The binder covered a surface of bacterial 2-C-methyl-D-erythritol 2,4-cyclodiphosphate synthase formed mainly by loops, with a short stretch of helix at one edge. This surface combines small side chains and prolines with histidines and charged residues.

Target sequence: MRLRIGQGFDVHALVPGRELILGGVHIASPRGLLGHSDADVLLHAITDAILGAASLGDIGAMYPDTDAAYANADSRVLLHEAALRAREVGWRIENIDATVIAEHPRIAPHVAAMCQTIAASCEISASAVSVKGKTSEKLGFTGRGEGIAALAVVLLIADD

Starting binder, a 76-residue minibinder: DDDDDDDDEAIIRAAARRALRQVADDYPDDDPDVTDFEIVSIESTEDDDFTDYKVVVRFDNDGKPDSMIFRHRVRR

Initially, the binder's first helix and the following loop lay against target Ala28 to Pro30, His104 and Pro105, while its second and third strands reached the region around target Glu19. All structures and binding effects described here were computed, and none was measured experimentally.

## Variant 1

F59M/M68F ranked worse than the starting design, which remained the current lead. In strand 2 of the binder, Met59 lost the marginal contact of Phe59 with target Pro30. In strand 3, Phe68 met Pro30, whereas Met68 had rested against target Ala28 and Ser29. The effects of the two substitutions could not be separated.

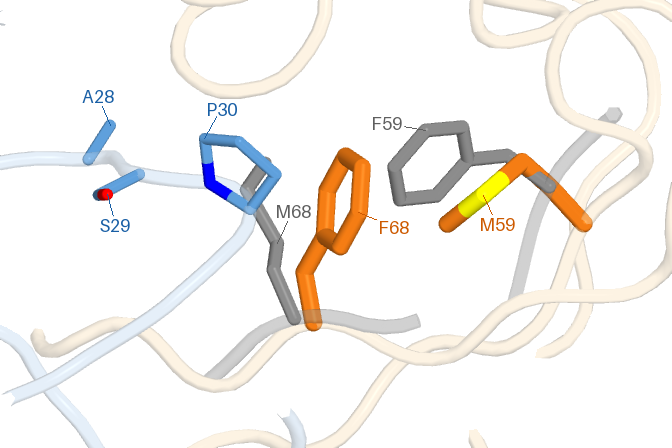
F59M and M68F beside target Ala28, Ser29 and Pro30, with old side chains gray, new ones orange and target residues blue. Each close-up shows one of several predicted models, with close polar atoms joined by dashes; the discussion ignores those that don't recur across predictions.

## Variant 2

Y27M/R71Q left predicted binding about the same and was not retained. In the binder's loop, Met27 kept contact with target Ser29, His104 and Pro105, but lost the tyrosine's Pro30 contact and hydrogen bond to Ser29. In strand 3, Gln71 stayed against target His26 and replaced the salt bridge to Glu19 with a hydrogen bond, which may have partly compensated.

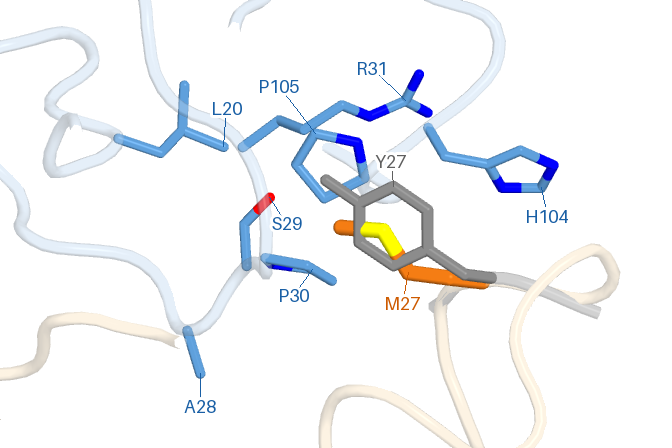
Y27M with target Ser29, Pro30, His104 and Pro105.

## Variant 3

I69L/F70Y was expected to reduce affinity and was set aside. Binder Ile69 had spanned target Gly17, Arg18 and Glu19, but leucine reached only the last two, while Tyr70 lost the phenylalanine's faint contact with target Ala28. Either the altered branching or the added hydroxyl may have worsened the fit of strand 3.

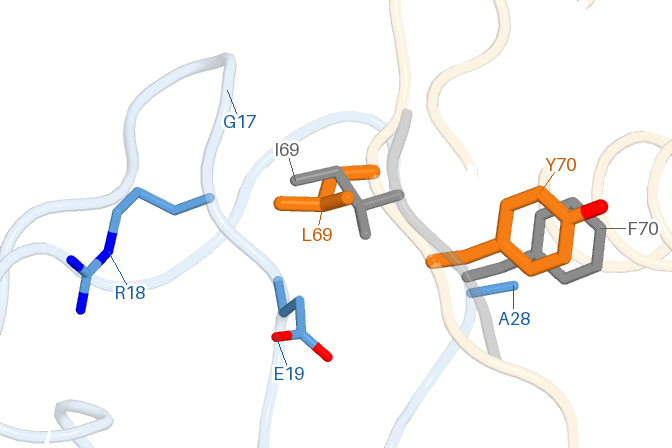
I69L and F70Y near target Gly17, Arg18, Glu19 and Ala28.

## Variant 4

I69R/F70K ranked far worse than the current lead. No reliable binding arrangement emerged, so new contacts could not be assigned. Two hydrophobic binder residues had become long and positively charged, plausibly a poor match for a surface that includes target Arg18.

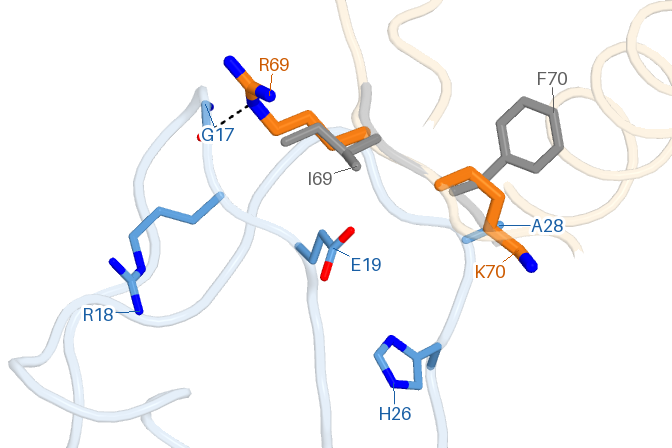
I69R and F70K near target Gly17, Arg18, Glu19, His26 and Ala28.

## Variant 5

D26R/K54S was predicted to diminish binding sharply and was dropped. The binder could not be placed with confidence. Its Asp26, in helix 1, had made a backbone hydrogen bond with target His104 and touched Pro105, and its Lys54, in strand 2, had formed a salt bridge with target Glu19. Reversing the first charge or removing the second could have been responsible.

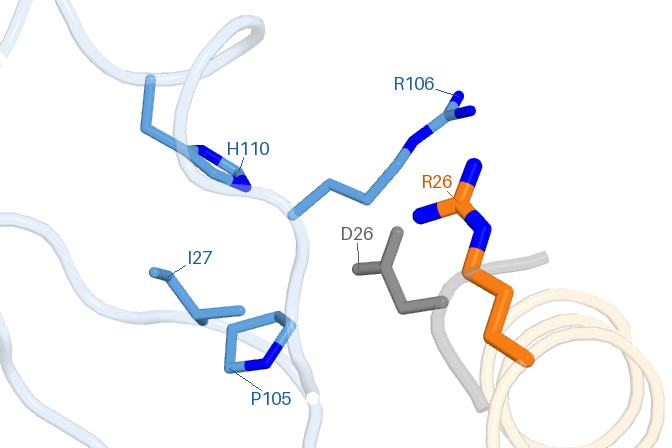
D26R with target Ile27, Pro105, Arg106 and His110.

## Variant 6

Y27W/N61M was expected to enhance affinity and became the current lead. Binder Trp27 gave up the hydrogen bond to target Ser29 but kept contact with Ser29, Pro30, His104 and Pro105. Met61 in strand 2 grazed target Pro30, whereas asparagine had made no lasting contact. A broader aromatic face may suit these proline and histidine rings, although neither substitution was tested alone.

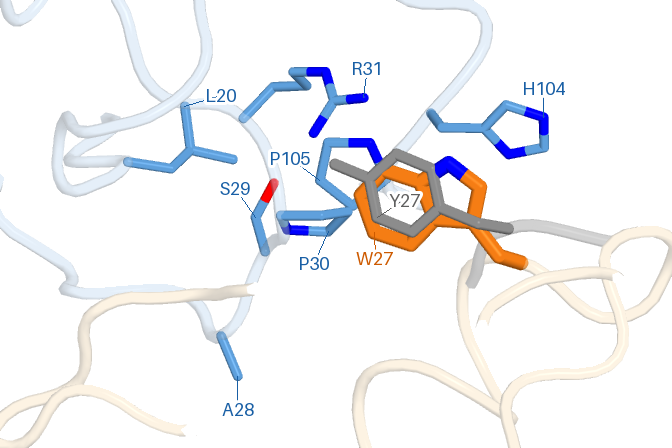
Y27W with target Ser29, Pro30, His104 and Pro105.

## Variant 7

With D26E/I69G, predicted binding was much weaker, and the current lead stood. No dependable complex was obtained. Binder Asp26, by then also hydrogen-bonded to target His110, had been lengthened, and glycine removed the side chain that covered target Gly17 to Glu19. Glycine also tends to destabilize strands, so folding may have contributed.

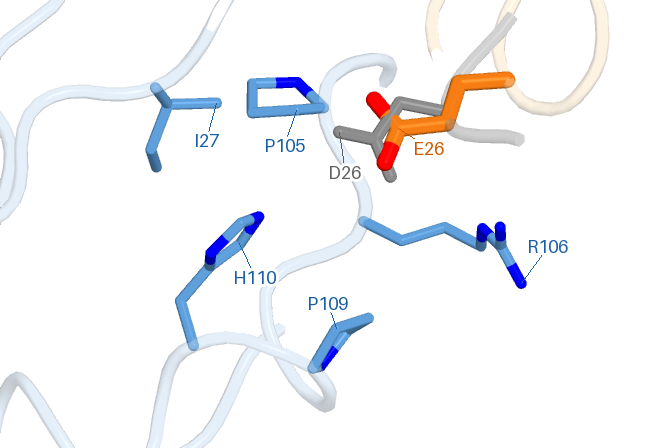
D26E with target Pro105, Arg106, Pro109 and His110.

## Variant 8

M68L ranked about level with the current lead and was not kept. Binder Leu68 only brushed target Ser29 and Pro30, where methionine had rested against Ala28 and Ser29. Gains elsewhere, including a salt bridge from binder Lys54 to target Glu19 and a hydrogen bond from binder Asp26 to the target's Arg106 backbone, may have offset the looser fit.

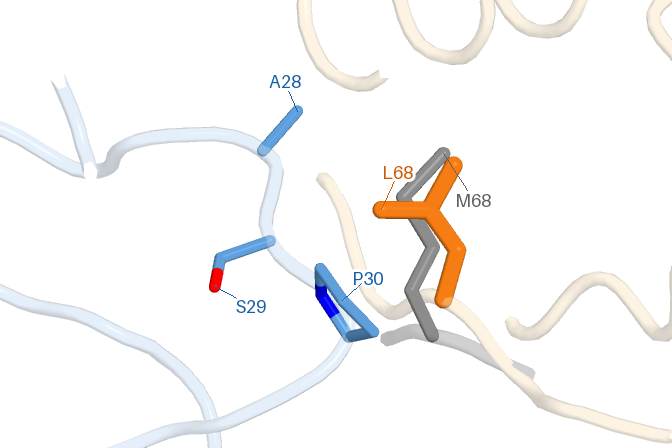
M68L beside target Ala28, Ser29 and Pro30.

## Variant 9

M68S was expected to reduce affinity greatly and was discarded. The methionine's contacts with target Ala28 and Ser29 gave way to an uncertain binding arrangement. Since leucine had been tolerated, binder position 68 appeared to need nonpolar bulk that a small, polar serine cannot supply.

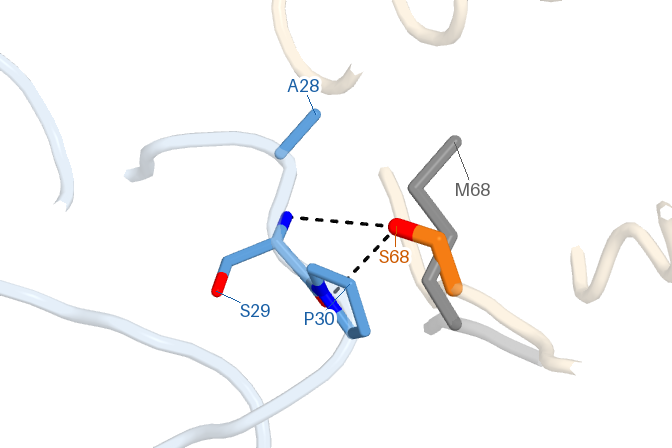
M68S beside target Ala28, Ser29 and Pro30.

## Variant 10

For R71Y, predicted binding was weaker, so the arginine stayed. Binder Tyr71 still touched target Glu19 but lost the salt bridge and the His26 contact, and binder Ile69 separated from target Arg18 and Glu19. Glutamine had been tolerated alongside Y27M, which suggested that a flexible hydrogen-bond donor fits here better than a rigid ring.

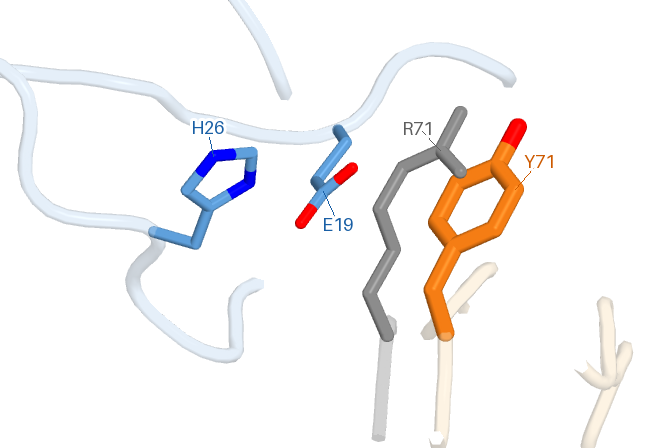
R71Y with target Glu19 and His26.

## Variant 11

V23Y was predicted to diminish binding and was not adopted. In helix 1, the substitution shifted this binder position's contact from target Ala28 to Pro30, and binder Trp27 lost its own contact with that proline. The larger ring may have crowded its neighbor.

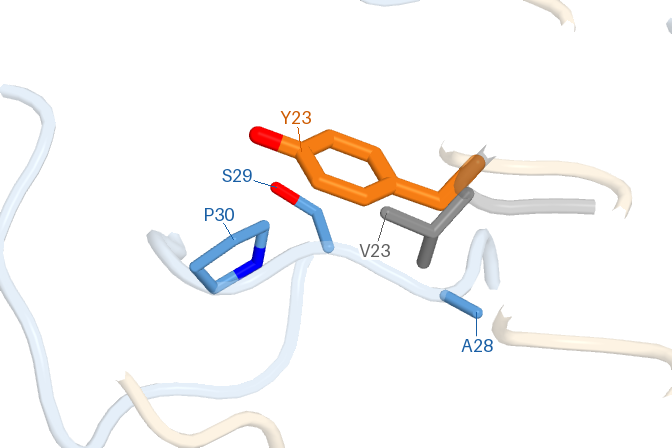
V23Y beside target Ala28, Ser29 and Pro30.

## Variant 12

D30H/S67T ranked better and replaced the current lead. Binder loop position 30 lay at the fringe of target His104 both before and after, as did strand position 67 at target Pro30, so contacts did not explain the gain. Removing a negative charge near target Glu103, or the preference of threonine for strands, may have helped.

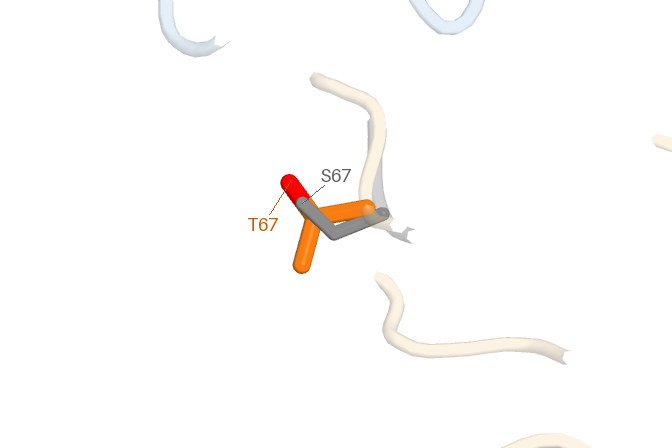
S67T, with no target residue close enough to be drawn.

## Variant 13

M68F alone was predicted to boost binding and was carried forward. Binder Phe68 lay against target Ser29 and Pro30 instead of Ala28 and Ser29. Binder Trp27 also reached target Arg31, and binder Asp29 gained a hydrogen bond to target His104. Aromatic rings pair well with proline, which may explain the benefit. The poorer result in variant 1 could have reflected the accompanying F59M or the earlier sequence background.

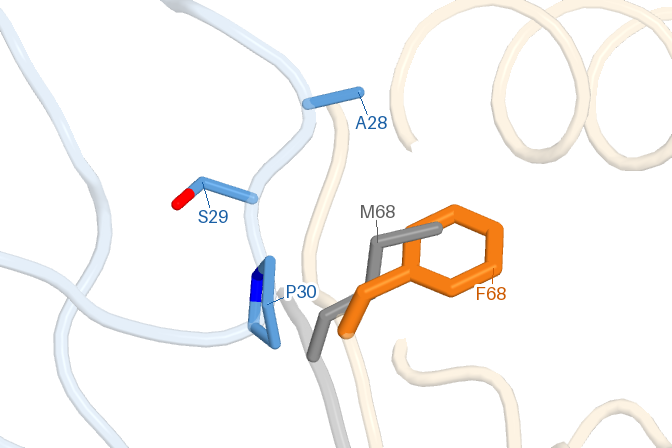
M68F beside target Ala28, Ser29 and Pro30.

## Variant 14

Q22K/D26H ranked far worse and was abandoned. In helix 1, Lys22 lost the glutamine's contact with target His110. Binder His26 kept Pro105 and made a backbone hydrogen bond with target His104, but lacked the aspartate's hydrogen bonds to His110 and the Arg106 backbone. Binder Asp29 also lost its hydrogen bond to target His104. Both substituted positions had disengaged from His110, a plausible cause of the decline.

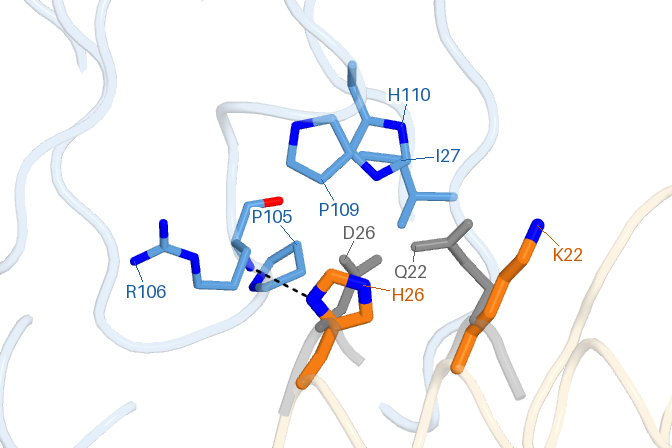
Q22K and D26H near target Pro105, Arg106, Pro109 and His110.

## Variant 15

D36E/D52N left expected affinity essentially unchanged and was not retained. These binder positions, in a loop and in strand 2, made no persistent contact with the target before or after.

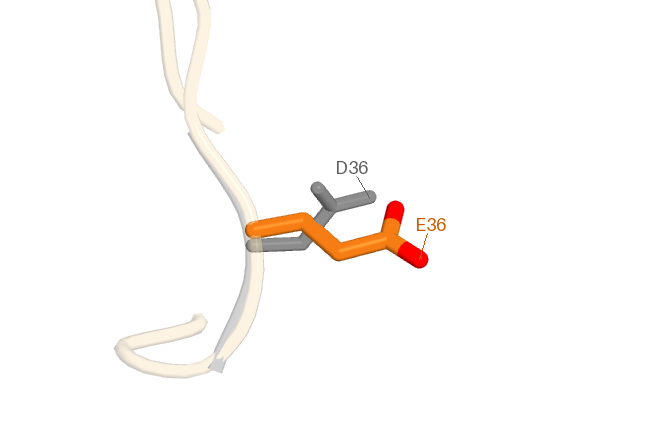
D36E, with no target residue close enough to be drawn.

## Variant 16

Predicted binding was much weaker with H30N, so the histidine was kept. Binder Asn30 lost the slight contact with target His104, and binder Phe59 left target Pro30. These small changes did not readily account for so large a drop. The histidine may instead help to shape the binder's loop.

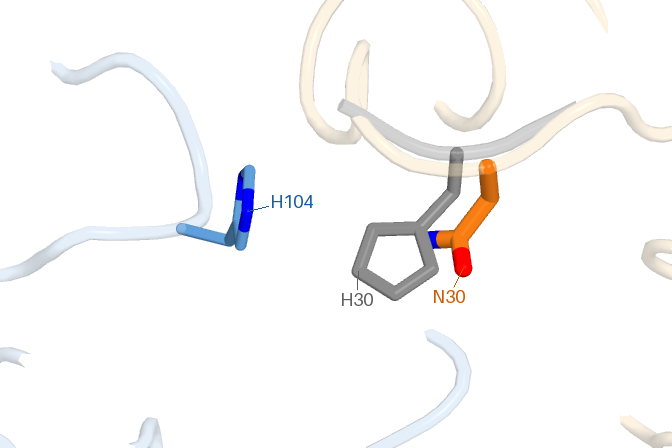
H30N with target His104.

## Variant 17

D36E/F50Y ranked about the same as the current lead, which remained in place. Neither binder position engaged the target in either form, consistent with tolerance of conservative substitutions outside the interface.

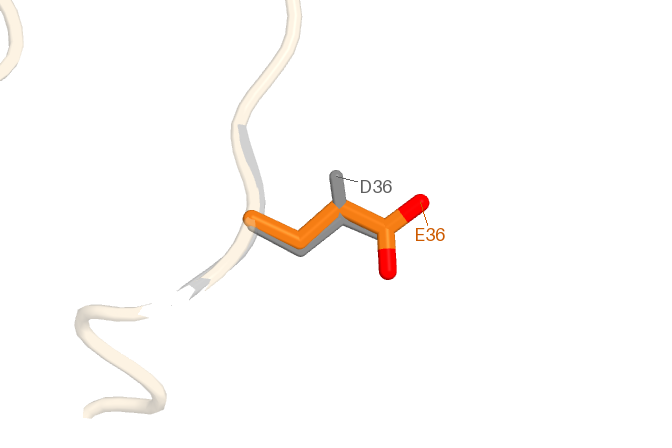
D36E, with no target residue near enough to appear.

## Variant 18

V57A/F59M had little effect on predicted binding and was not adopted. In strand 2, position 57 stayed clear of the target, while Met59 only skimmed target Pro30, which Phe59 had contacted more fully. Binder Met61 gained contact with that proline and may have compensated.

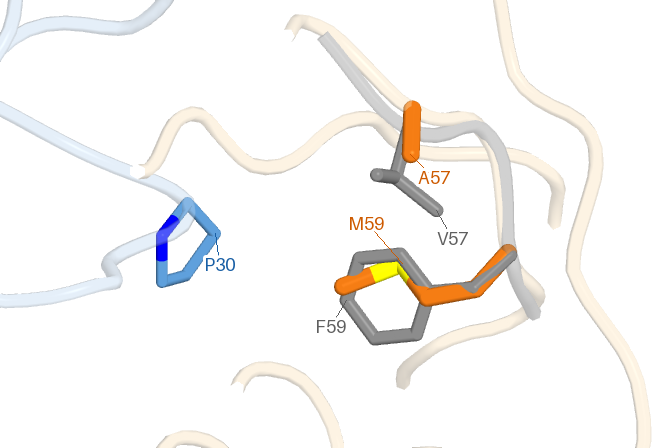
V57A and F59M with target Pro30.

## The final design and the target's preferences

Variant 13 was the best design overall. Carrying Y27W, D30H, N61M, S67T and M68F, it ranked far better than the starting binder, and its interface was predicted with confidence.

Final sequence: DDDDDDDDEAIIRAAARRALRQVADDWPDHDPDVTDFEIVSIESTEDDDFTDYKVVVRFDMDGKPDTFIFRHRVRR

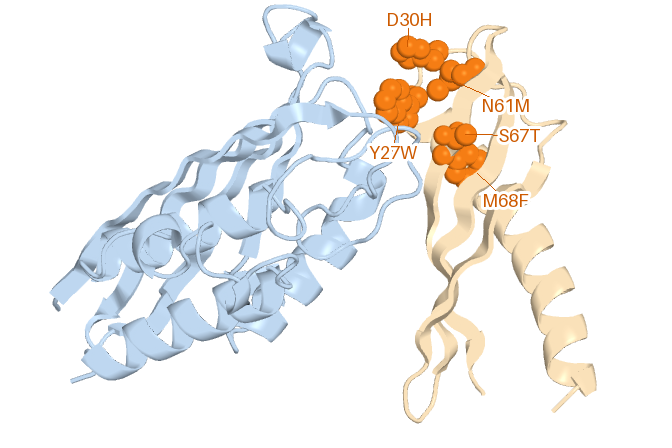
The final complex, with the target pale blue, the binder pale orange and side chains that differ from the start shown as orange spheres.

The predictions favored nonpolar cover around target Ala28 to Pro30. This came from aromatic binder residues Trp27, Phe59, Phe68 and Phe70, together with a compact Val23. The gain from Phe68 was shown in isolation, whereas that from Trp27 was shared with Met61, and Phe59 appeared replaceable in the final background.

Around target Gly17 to Glu19, the predictions favored the branched, hydrophobic Ile69 of the binder, whose backbone also hydrogen-bonded to target Ser29. Binder Lys54 and Arg71 formed salt bridges with Glu19, although a neutral, flexible donor appeared acceptable at position 71. Binder Asp66 added a salt bridge to target Arg31.

Along target His104 to His110, the favored binder residues were the polar Gln22, Asp26 and Asp29, with histidine clearly preferred over asparagine at position 30. Every variant that replaced Asp26 ranked far worse, though each carried a second substitution.

The predictions argued against a small polar residue at binder position 68 and against tyrosine at 23 or 71. On the evidence of paired substitutions only, they also disfavored replacing Ile69 or introducing positive charge at 22, 26, 69 or 70.